A minibinder for the ribose operon repressor, edit by edit

The starting design is a 63-residue minibinder modelled against the ribose operon repressor from Bacillota, possibly just one domain of it. All structures and binding effects here are computed, not measured, and may be mistaken.

Target: MTGDAGYSIINHIISEGRVPSTIFCINDPIAMGAMQALLDAGIKVPEDVSIIGFNDVEACNFTRPTLSTVYAPSFEMGEIGASVLHHMITGDDIHYPRRIQLPCQLKIRNSCK

Starting design: SSYRTLEIDPDRMKMKVPGESDAINEELEELIEEIRDELKERNSPSAFKRARSRMSSFFESLN

A model of the two together, with the target as the first chain:
């Protein structure tokens, strides 16, 4: 999924006159594309529309407005996943977890009121 | 209140991310197979560090 998809979807919504006051995008690249479509149409972010991404990629700090998002603990999950995989391969006799859950965190920046 | 979840099937040596597409979980399966092959051939600290980096990059690429 790319920012082009977010841009296209929001342009369609704008053309139909039904822009919501808050948009939650499934990931940050889509949110950036969506935000650009809003700004190109003269719609103010966050004043007219709030927008929120997901995953807290570094680029969120460099958009204007800066992108509000949800931090997903992707680095931590990757470390745990690799450790579990390593144990399964080396045959270490450790009880393997069936399910690992790590909390996400909301990061409010300038794209939301 | 929301969570990132990893489900693990140790009997089949498989993992999946619930709620993601089949295509995403196929990418994860391919990554796991590549890491497994590397670690079986060369189980070294540097190979494990690469595995951690690749797994983290996969999760960062989600959404």
């Amino acid at each position: 999924m790319t920012g082009d998809a977010g841009y296209s979807i929001i342009n369609h919504i704008i053309s139909e006159g039904r822009v919501p006051s808050t948009i939650f995008c499934i990931n940050d690249p889509i949110a950036m594309g969506a935000m650009q479509a809003l700004l190109d149409a003269g719609i103010k972010v966050p004043e007219d529309v709030s927008i929120i991404g997901f995953n807290d990629v570094e680029a969120c700090n460099f958009t204007r407005p800066t992108l509000s998002t949800v931090y997903a603990p992707s680095f931590e999950m990757g470390e745990i996943g690799a450790s579990v995989l390593h144990h399964m391969i080396t045959g270490d006799d450790i009880h393997y977890p069936r399910r690992i859950q790590l909390p996400c965190q909301l990061k409010i920046r300038n794209s939301c009121k | 209140s929301s969570y990132r979840t990893l489900e693990i099937d140790p009997d089949r040596m498989k993992m999946k991310v619930p709620g993601e597409s089949d295509a995403i979980n196929e990418e994860l399966e391919e990554l796991i197979e590549e890491i497994r092959d590397e670690l079986k051939e060369r189980n070294s600290p540097s190979a494990f560090k690469r595995a951690r980096s690749r797994m983290s990059s996969f999760f960062e690429s989600l959404n």

The binder's first strand pairs with the target's strand through backbone hydrogen bonds to Arg98, Ile100 and Leu102. Its second strand and two helices cover the target's helix from Ser74 to Ile89, and its tail reaches the target's loops at Asn27, Phe54 and Asn55. Each trial edits the parent, the best design so far. Edited residues are always the binder's.

Trial 1 combines Arg4Gln, Glu7Thr and Ile35Leu. Arg4 lies against the target's Pro73 and Met77, Glu7 grazes its Arg98 and Arg99, and Ile35 touches its Leu85. The set is predicted to be neutral for binding, so the parent stays. Gln4 keeps the strand pairing and hydrogen-bonds to the target's Ser74, Thr7 meets Arg99, and Leu35 still reaches Leu85. The binder's Thr5 loses its bond to the target's Gln101, so gains and losses may cancel.

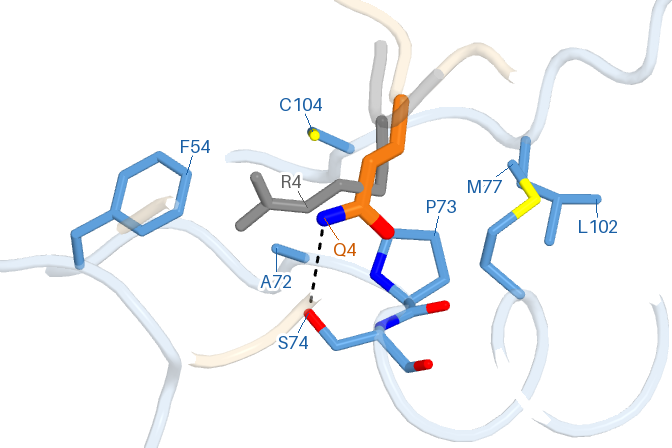
Arg4Gln near the target's Pro73, Ser74 and Met77, with the old side chain gray, the new one orange and target residues blue. Only one of the repeated predictions is pictured each time, with dashes for its possible hydrogen bonds; only those that persist from model to model count as bonds in the text.

Trial 2 makes Leu6Asp, Met13Thr and Met55Phe. On the target, Leu6 touches Met77, Met13 covers Met88 and Ile89, and Met55 lies over Gly78, Gly81 and Ala82. The edits greatly destabilize the modelled complex, and no reliable placement emerges. A charge on a greasy surface, a shortened side chain or a crowding ring could each be responsible.

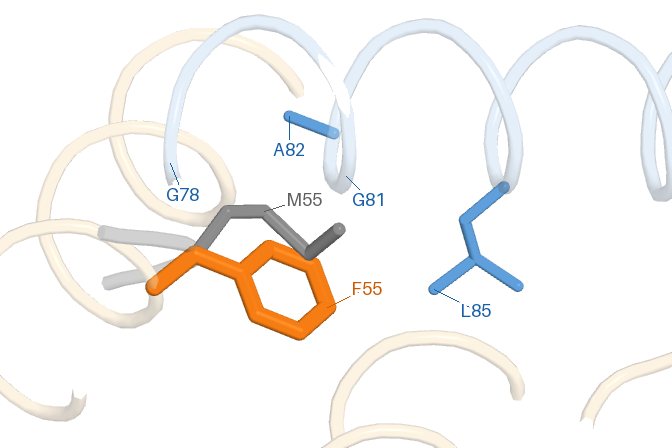
Met55Phe with the target's Gly78, Gly81, Ala82 and Leu85.

Trial 3 is Ser2Asp, where the serine's backbone bonds to the target's Cys104. Binding is expected to stay level with the parent. Asp2 keeps that bond, which needs no particular side chain.

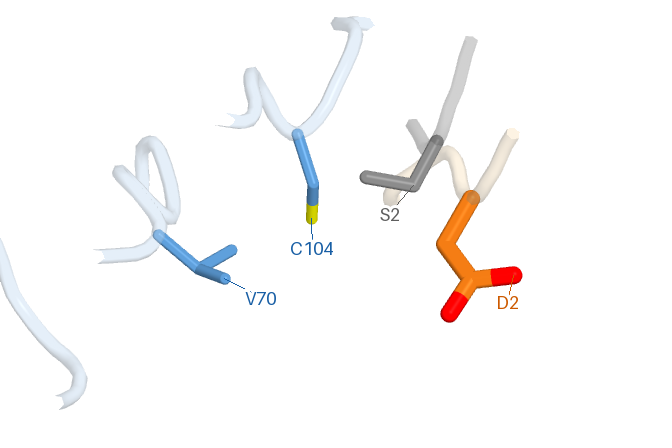
Ser2Asp with the target's Val70 and Cys104.

Trial 4, Thr5Phe, replaces a residue that touches and hydrogen-bonds to the target's Gln101. In predicted binding, the variant is inferior to the parent, and its position is uncertain. Phenylalanine has no hydroxyl, but trial 1 lost that bond without net harm, so the ring's bulk may matter more.

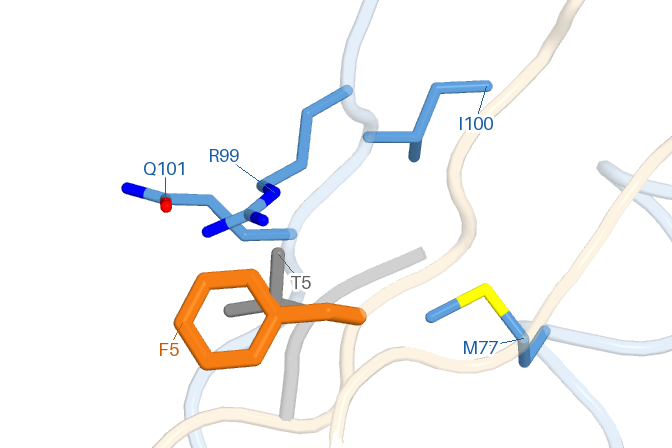
Thr5Phe with the target's Arg99, Ile100 and Gln101.

Trial 5 is Phe59Leu, where the ring rests on the target's Ser74, Met77 and Gly78. The edit is predicted to be neutral for binding. Leu59 retains Ser74 and Met77, suggesting that a smaller hydrophobic side chain can do this job.

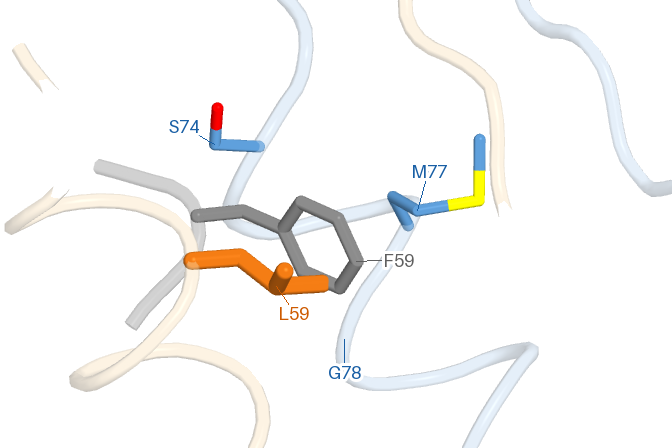
Phe59Leu with the target's Ser74, Met77 and Gly78.

Trial 6 joins Arg4Glu, Ile32Asn and Asn63Phe. On the target, Arg4 touches Pro73 and Met77, Ile32 touches Leu85, and Asn63 meets Asn27 and Phe54. Together the edits destabilize the computed complex, leaving no dependable pose. The reversed charge or the polar group beside Leu85 may hurt, but neither is tested alone.

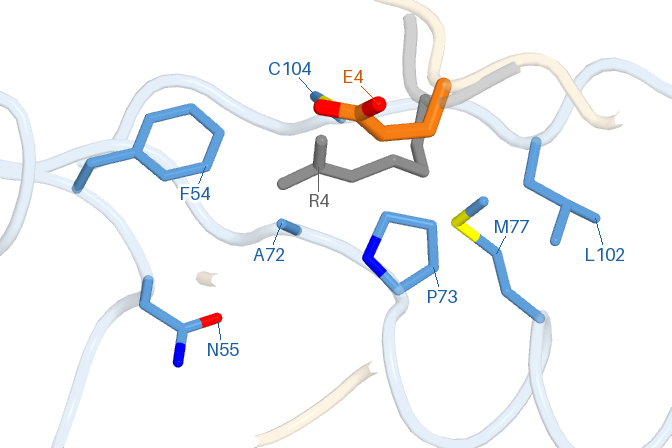
Arg4Glu with the target's Phe54, Pro73 and Met77.

Trial 7 is Glu60Phe, where the glutamate leans on the target's Ser74. Binding is expected to increase greatly, and this variant becomes the parent. Phe60 settles against the target's Asn55 and Val57, and its backbone bonds to Asn55. The ring probably buries a loop surface that suited the charged glutamate poorly.

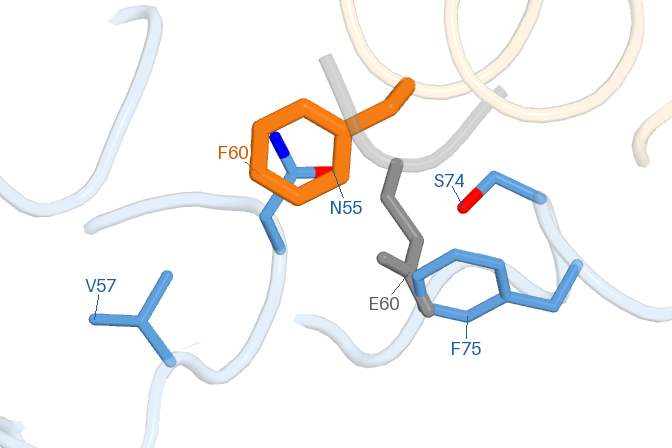
Glu60Phe with the target's Asn55, Val57, Ser74 and Phe75.

Trial 8 brings Tyr3Ile, Lys40Leu and Phe59Tyr. Tyr3 spans the target's Gln101, Leu102 and Pro103, Lys40 touches its Ile89, and Phe59 sits by its Ser74, Met77 and Gly78. The result is predicted to bind less well than the parent, which stays. Ile3 reaches only Gln101, Leu40 keeps Ile89, and Tyr59 drops Gly78. The binder also loses its Leu6 contact with the target's Met77 and its Phe60 bond to Asn55. Thinner coverage of the strand is one plausible cause.

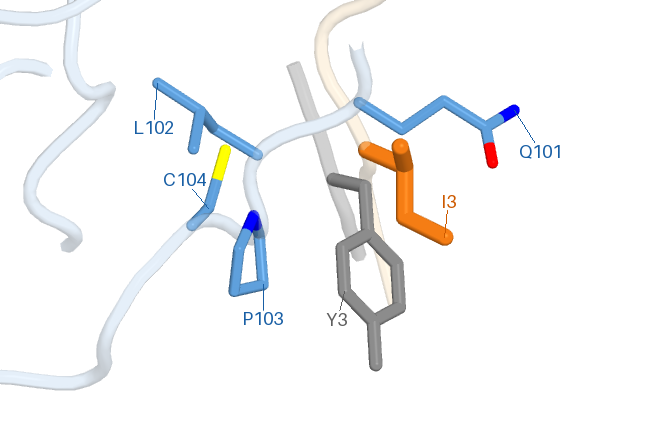
Tyr3Ile with the target's Gln101, Leu102 and Pro103.

Trial 9 makes Arg4Leu, Ile32His and Asn43Leu. Arg4 now lies against the target's Phe54, Ala72 and Pro73, Ile32 touches its Leu85, and Asn43 hydrogen-bonds to its His86. The set is predicted to be very detrimental to binding. Leu4 trades Phe54 for Ser74 and Met77, His32 stays on Leu85, and Leu43 touches His86 without bonding. The missing bond or the polar ring against leucine could contribute.

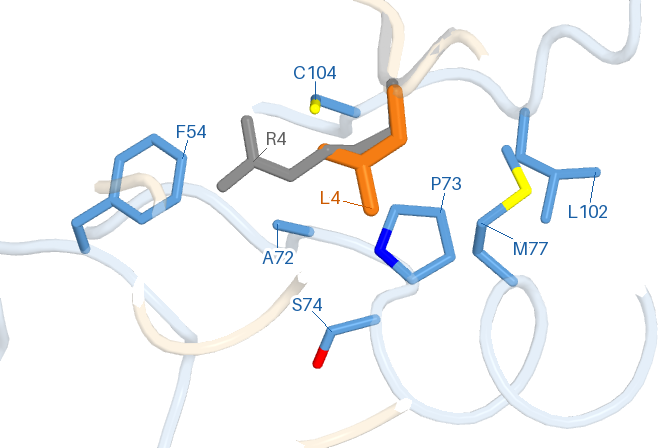
Arg4Leu with the target's Phe54, Ala72, Pro73, Ser74 and Met77.

Trial 10, Phe59Gln, again replaces the ring on the target's Ser74, Met77 and Gly78. It sharply destabilizes the modelled complex. Gln59 holds no lasting contact, and the binder's Phe60 loses its bond to the target's Asn55. Since leucine was tolerated earlier, the position seems to need hydrophobic character more than a ring.

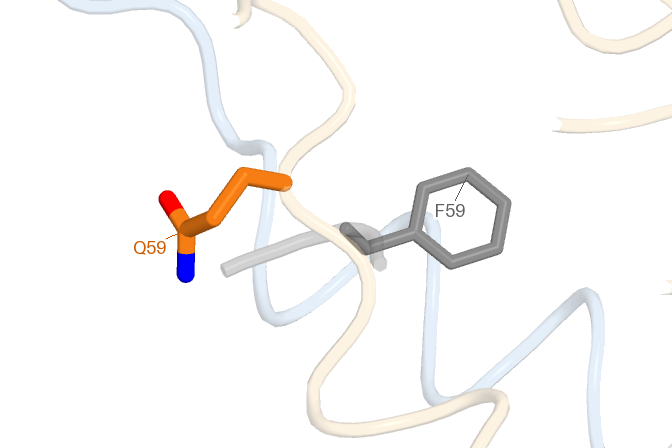
Phe59Gln, with the old binder laid onto the new pose and no target residue drawn.

Trial 11 is Met15Glu, where the methionine covers the target's Gly81, Val84 and Leu85. Binding is expected to decrease. Glu15 loses Val84 and likely pays to bury a charge against the other two, whose side chains offer it no polar partner.

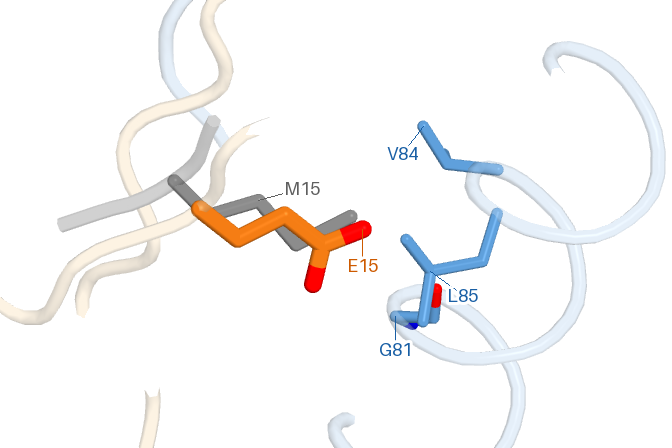
Met15Glu with the target's Gly81, Val84 and Leu85.

Trial 12 combines Pro10Lys, Ala51Val and Phe59Gly. On the target, Pro10 touches Tyr96 and Arg98, Ala51 brushes Ala82, and Phe59 rests on Ser74, Met77 and Gly78. Predicted binding is far inferior to the parent's, with no trustworthy pose. Removing the side chain at 59 is a likely contributor given trial 10, though the other edits may share the blame.

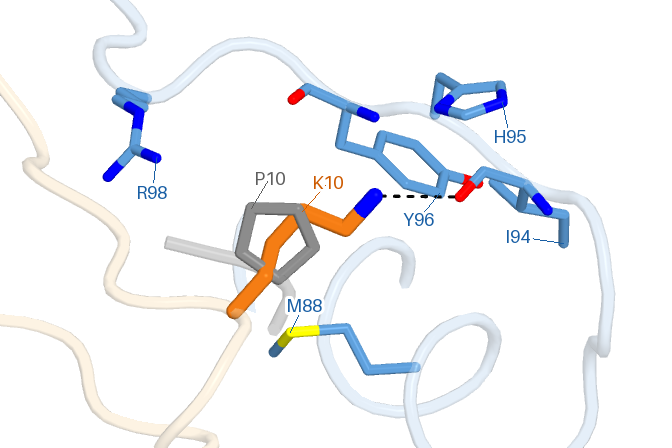
Pro10Lys with the target's Met88, His95, Tyr96 and Arg98.

Trial 13 is Met13His, where the methionine touches the target's Leu85, Met88 and Ile89. The edit is predicted to be neutral for binding and is not kept. His13 retains only Met88, so the other two contacts appear dispensable.

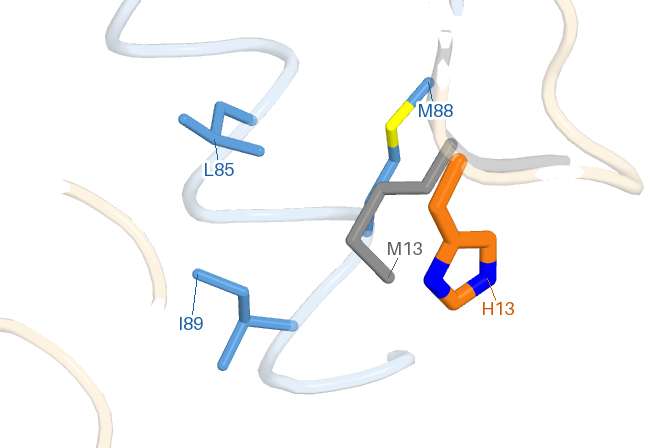
Met13His with the target's Leu85, Met88 and Ile89.

Trial 14 makes Asp9Ser, Pro18Ser and Phe60Met. Asp9 only skims the target's Met88 and Arg98, and Pro18 its Arg99, while Phe60 sits on its Asn55 and Val57. The edits strongly destabilize the computed complex, and the binder's placement is doubtful. Losing the ring fits trial 7, but losing a proline could also loosen the fold.

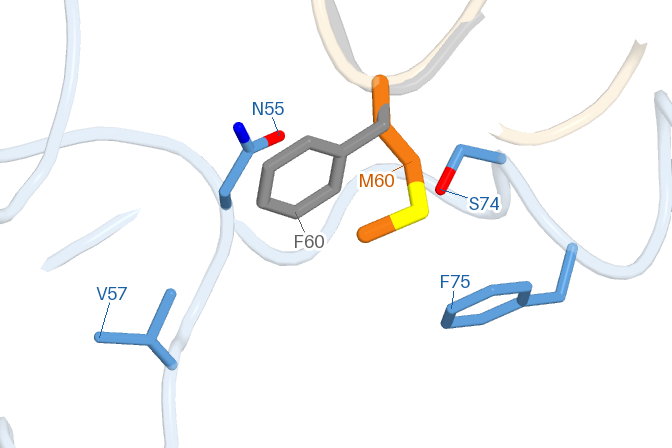
Phe60Met, laid onto the earlier design's pose, with the target's Asn55, Val57, Ser74 and Phe75.

Trial 15 joins Leu6Tyr, Lys40Asn and Phe60Ser. On the target, Leu6 touches Met77, Lys40 touches Ile89, and Phe60 covers Asn55 and Val57. Binding is expected to fall steeply, and no convincing arrangement appears. Serine probably cannot replace the ring, and tyrosine may crowd the strand pairing, but the effects cannot be separated.

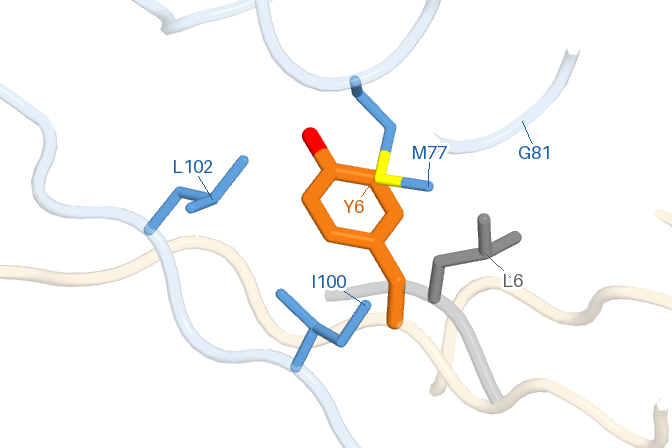
Leu6Tyr with the target's Met77, Gly81, Ile100 and Leu102.

Trial 16 is Ile8Arg, where the isoleucine touches the target's Val84, Arg98 and Ile100. Predicted binding is on par with the parent, which stays. Arg8 keeps Val84 and the backbone pairing, gives up Ile100, and reaches Pro97 and Tyr96, bonding to the latter's backbone. Its long hydrocarbon stem may stand in for isoleucine.

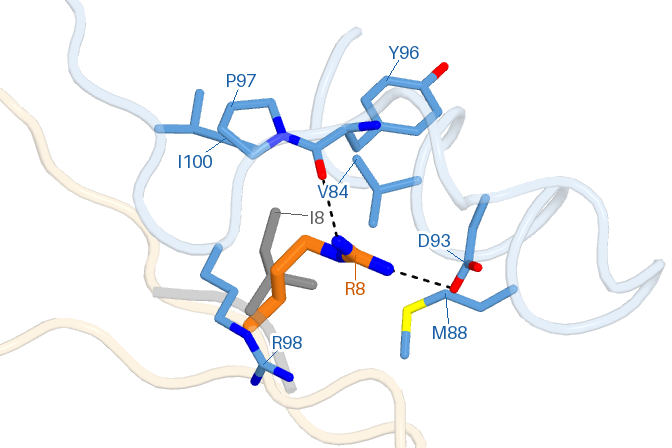
Ile8Arg with the target's Val84, Tyr96, Pro97, Arg98 and Ile100.

Trial 17 brings Arg36Val, Phe48Val and Arg52Ala. Arg36 touches the target's Ile89, Phe48 covers its Ala82, Ser83 and His86, and Arg52 touches its Ala82 and forms a salt bridge with its Glu79. The set is predicted to be highly beneficial for binding and becomes the parent. Val36 keeps Ile89, Val48 keeps only His86, and Ala52 touches Glu79 without the bridge. The binder's Pro10 gains the target's His95, and its Leu39 gains Leu85. The contacts do not readily explain so large a gain. Smaller side chains may let the helices seat better, but no single edit can take credit.

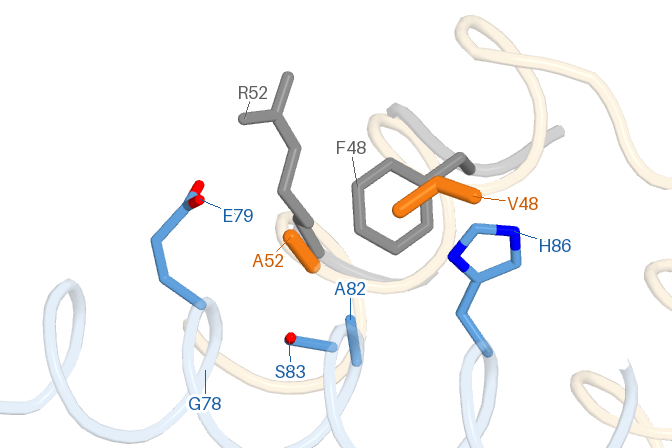
Arg52Ala and Phe48Val with the target's Glu79, Ala82, Ser83 and His86.

Trial 18 makes Arg4Tyr, Leu6Glu and Met15Trp. On the target, Arg4 touches Phe54, Ala72 and Pro73, Leu6 touches Met77, and Met15 covers Gly81, Val84 and Leu85. The edits greatly destabilize the modelled complex. Tyr4 trades Phe54 and Ala72 for Met77, while Glu6 and Trp15 keep their predecessors' partners. The two contacts gained in trial 17 disappear. A charge beside Met77 or crowding by the new rings may be the cause.

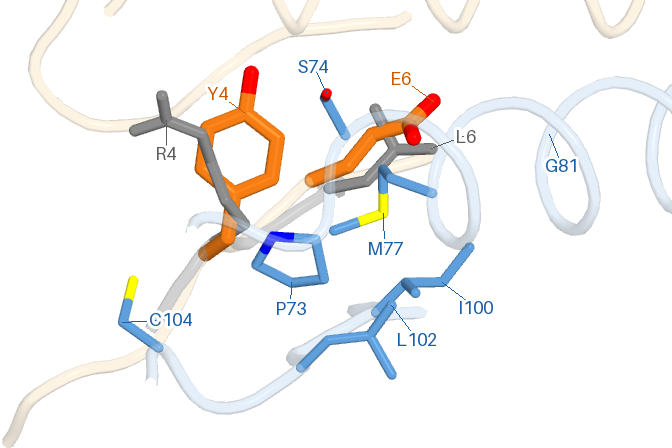
Arg4Tyr and Leu6Glu with the target's Pro73, Met77, Ile100 and Leu102.

The best design overall comes from trial 17 and carries Arg36Val, Phe48Val, Arg52Ala and Glu60Phe. It is predicted to bind far better than the start, with a confidently modelled interface.

Final design: SSYRTLEIDPDRMKMKVPGESDAINEELEELIEEIVDELKERNSPSAVKRAASRMSSFFFSLN

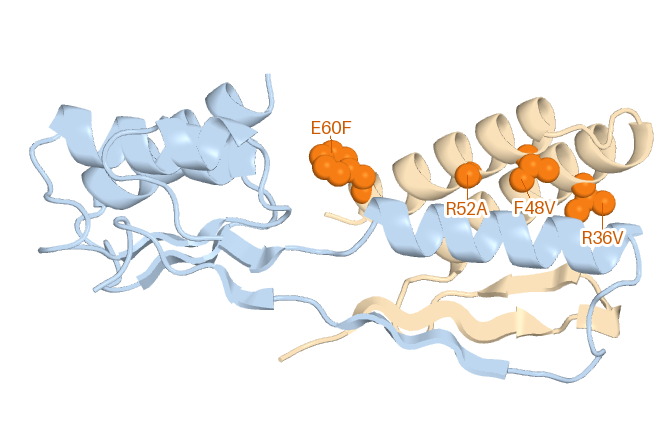
The final complex, with the target pale blue, the binder pale orange and side chains that differ from the start as orange spheres.

The predictions favor a binder that pairs its first strand with the target's Arg98 to Leu102 and covers the neighboring helix with mostly nonpolar side chains. The clearest preferences are phenylalanine at binder position 60, against the target's Asn55 and Val57, and phenylalanine or leucine at 59, against its Ser74 and Met77. Methionine at 15 suits the target's Gly81, Val84 and Leu85. Small side chains at 36, 48 and 52 are favored as a group, even at the cost of a salt bridge. Positions 2, 8 and 13 tolerate the charged or polar replacements tried.

The predictions argue against glutamine at 59, glutamate at 15 and phenylalanine at 5. On weaker evidence from combined edits, they favor keeping the binder's Tyr3, Leu6, Ile32 and Asn43, and either arginine or glutamine at 4.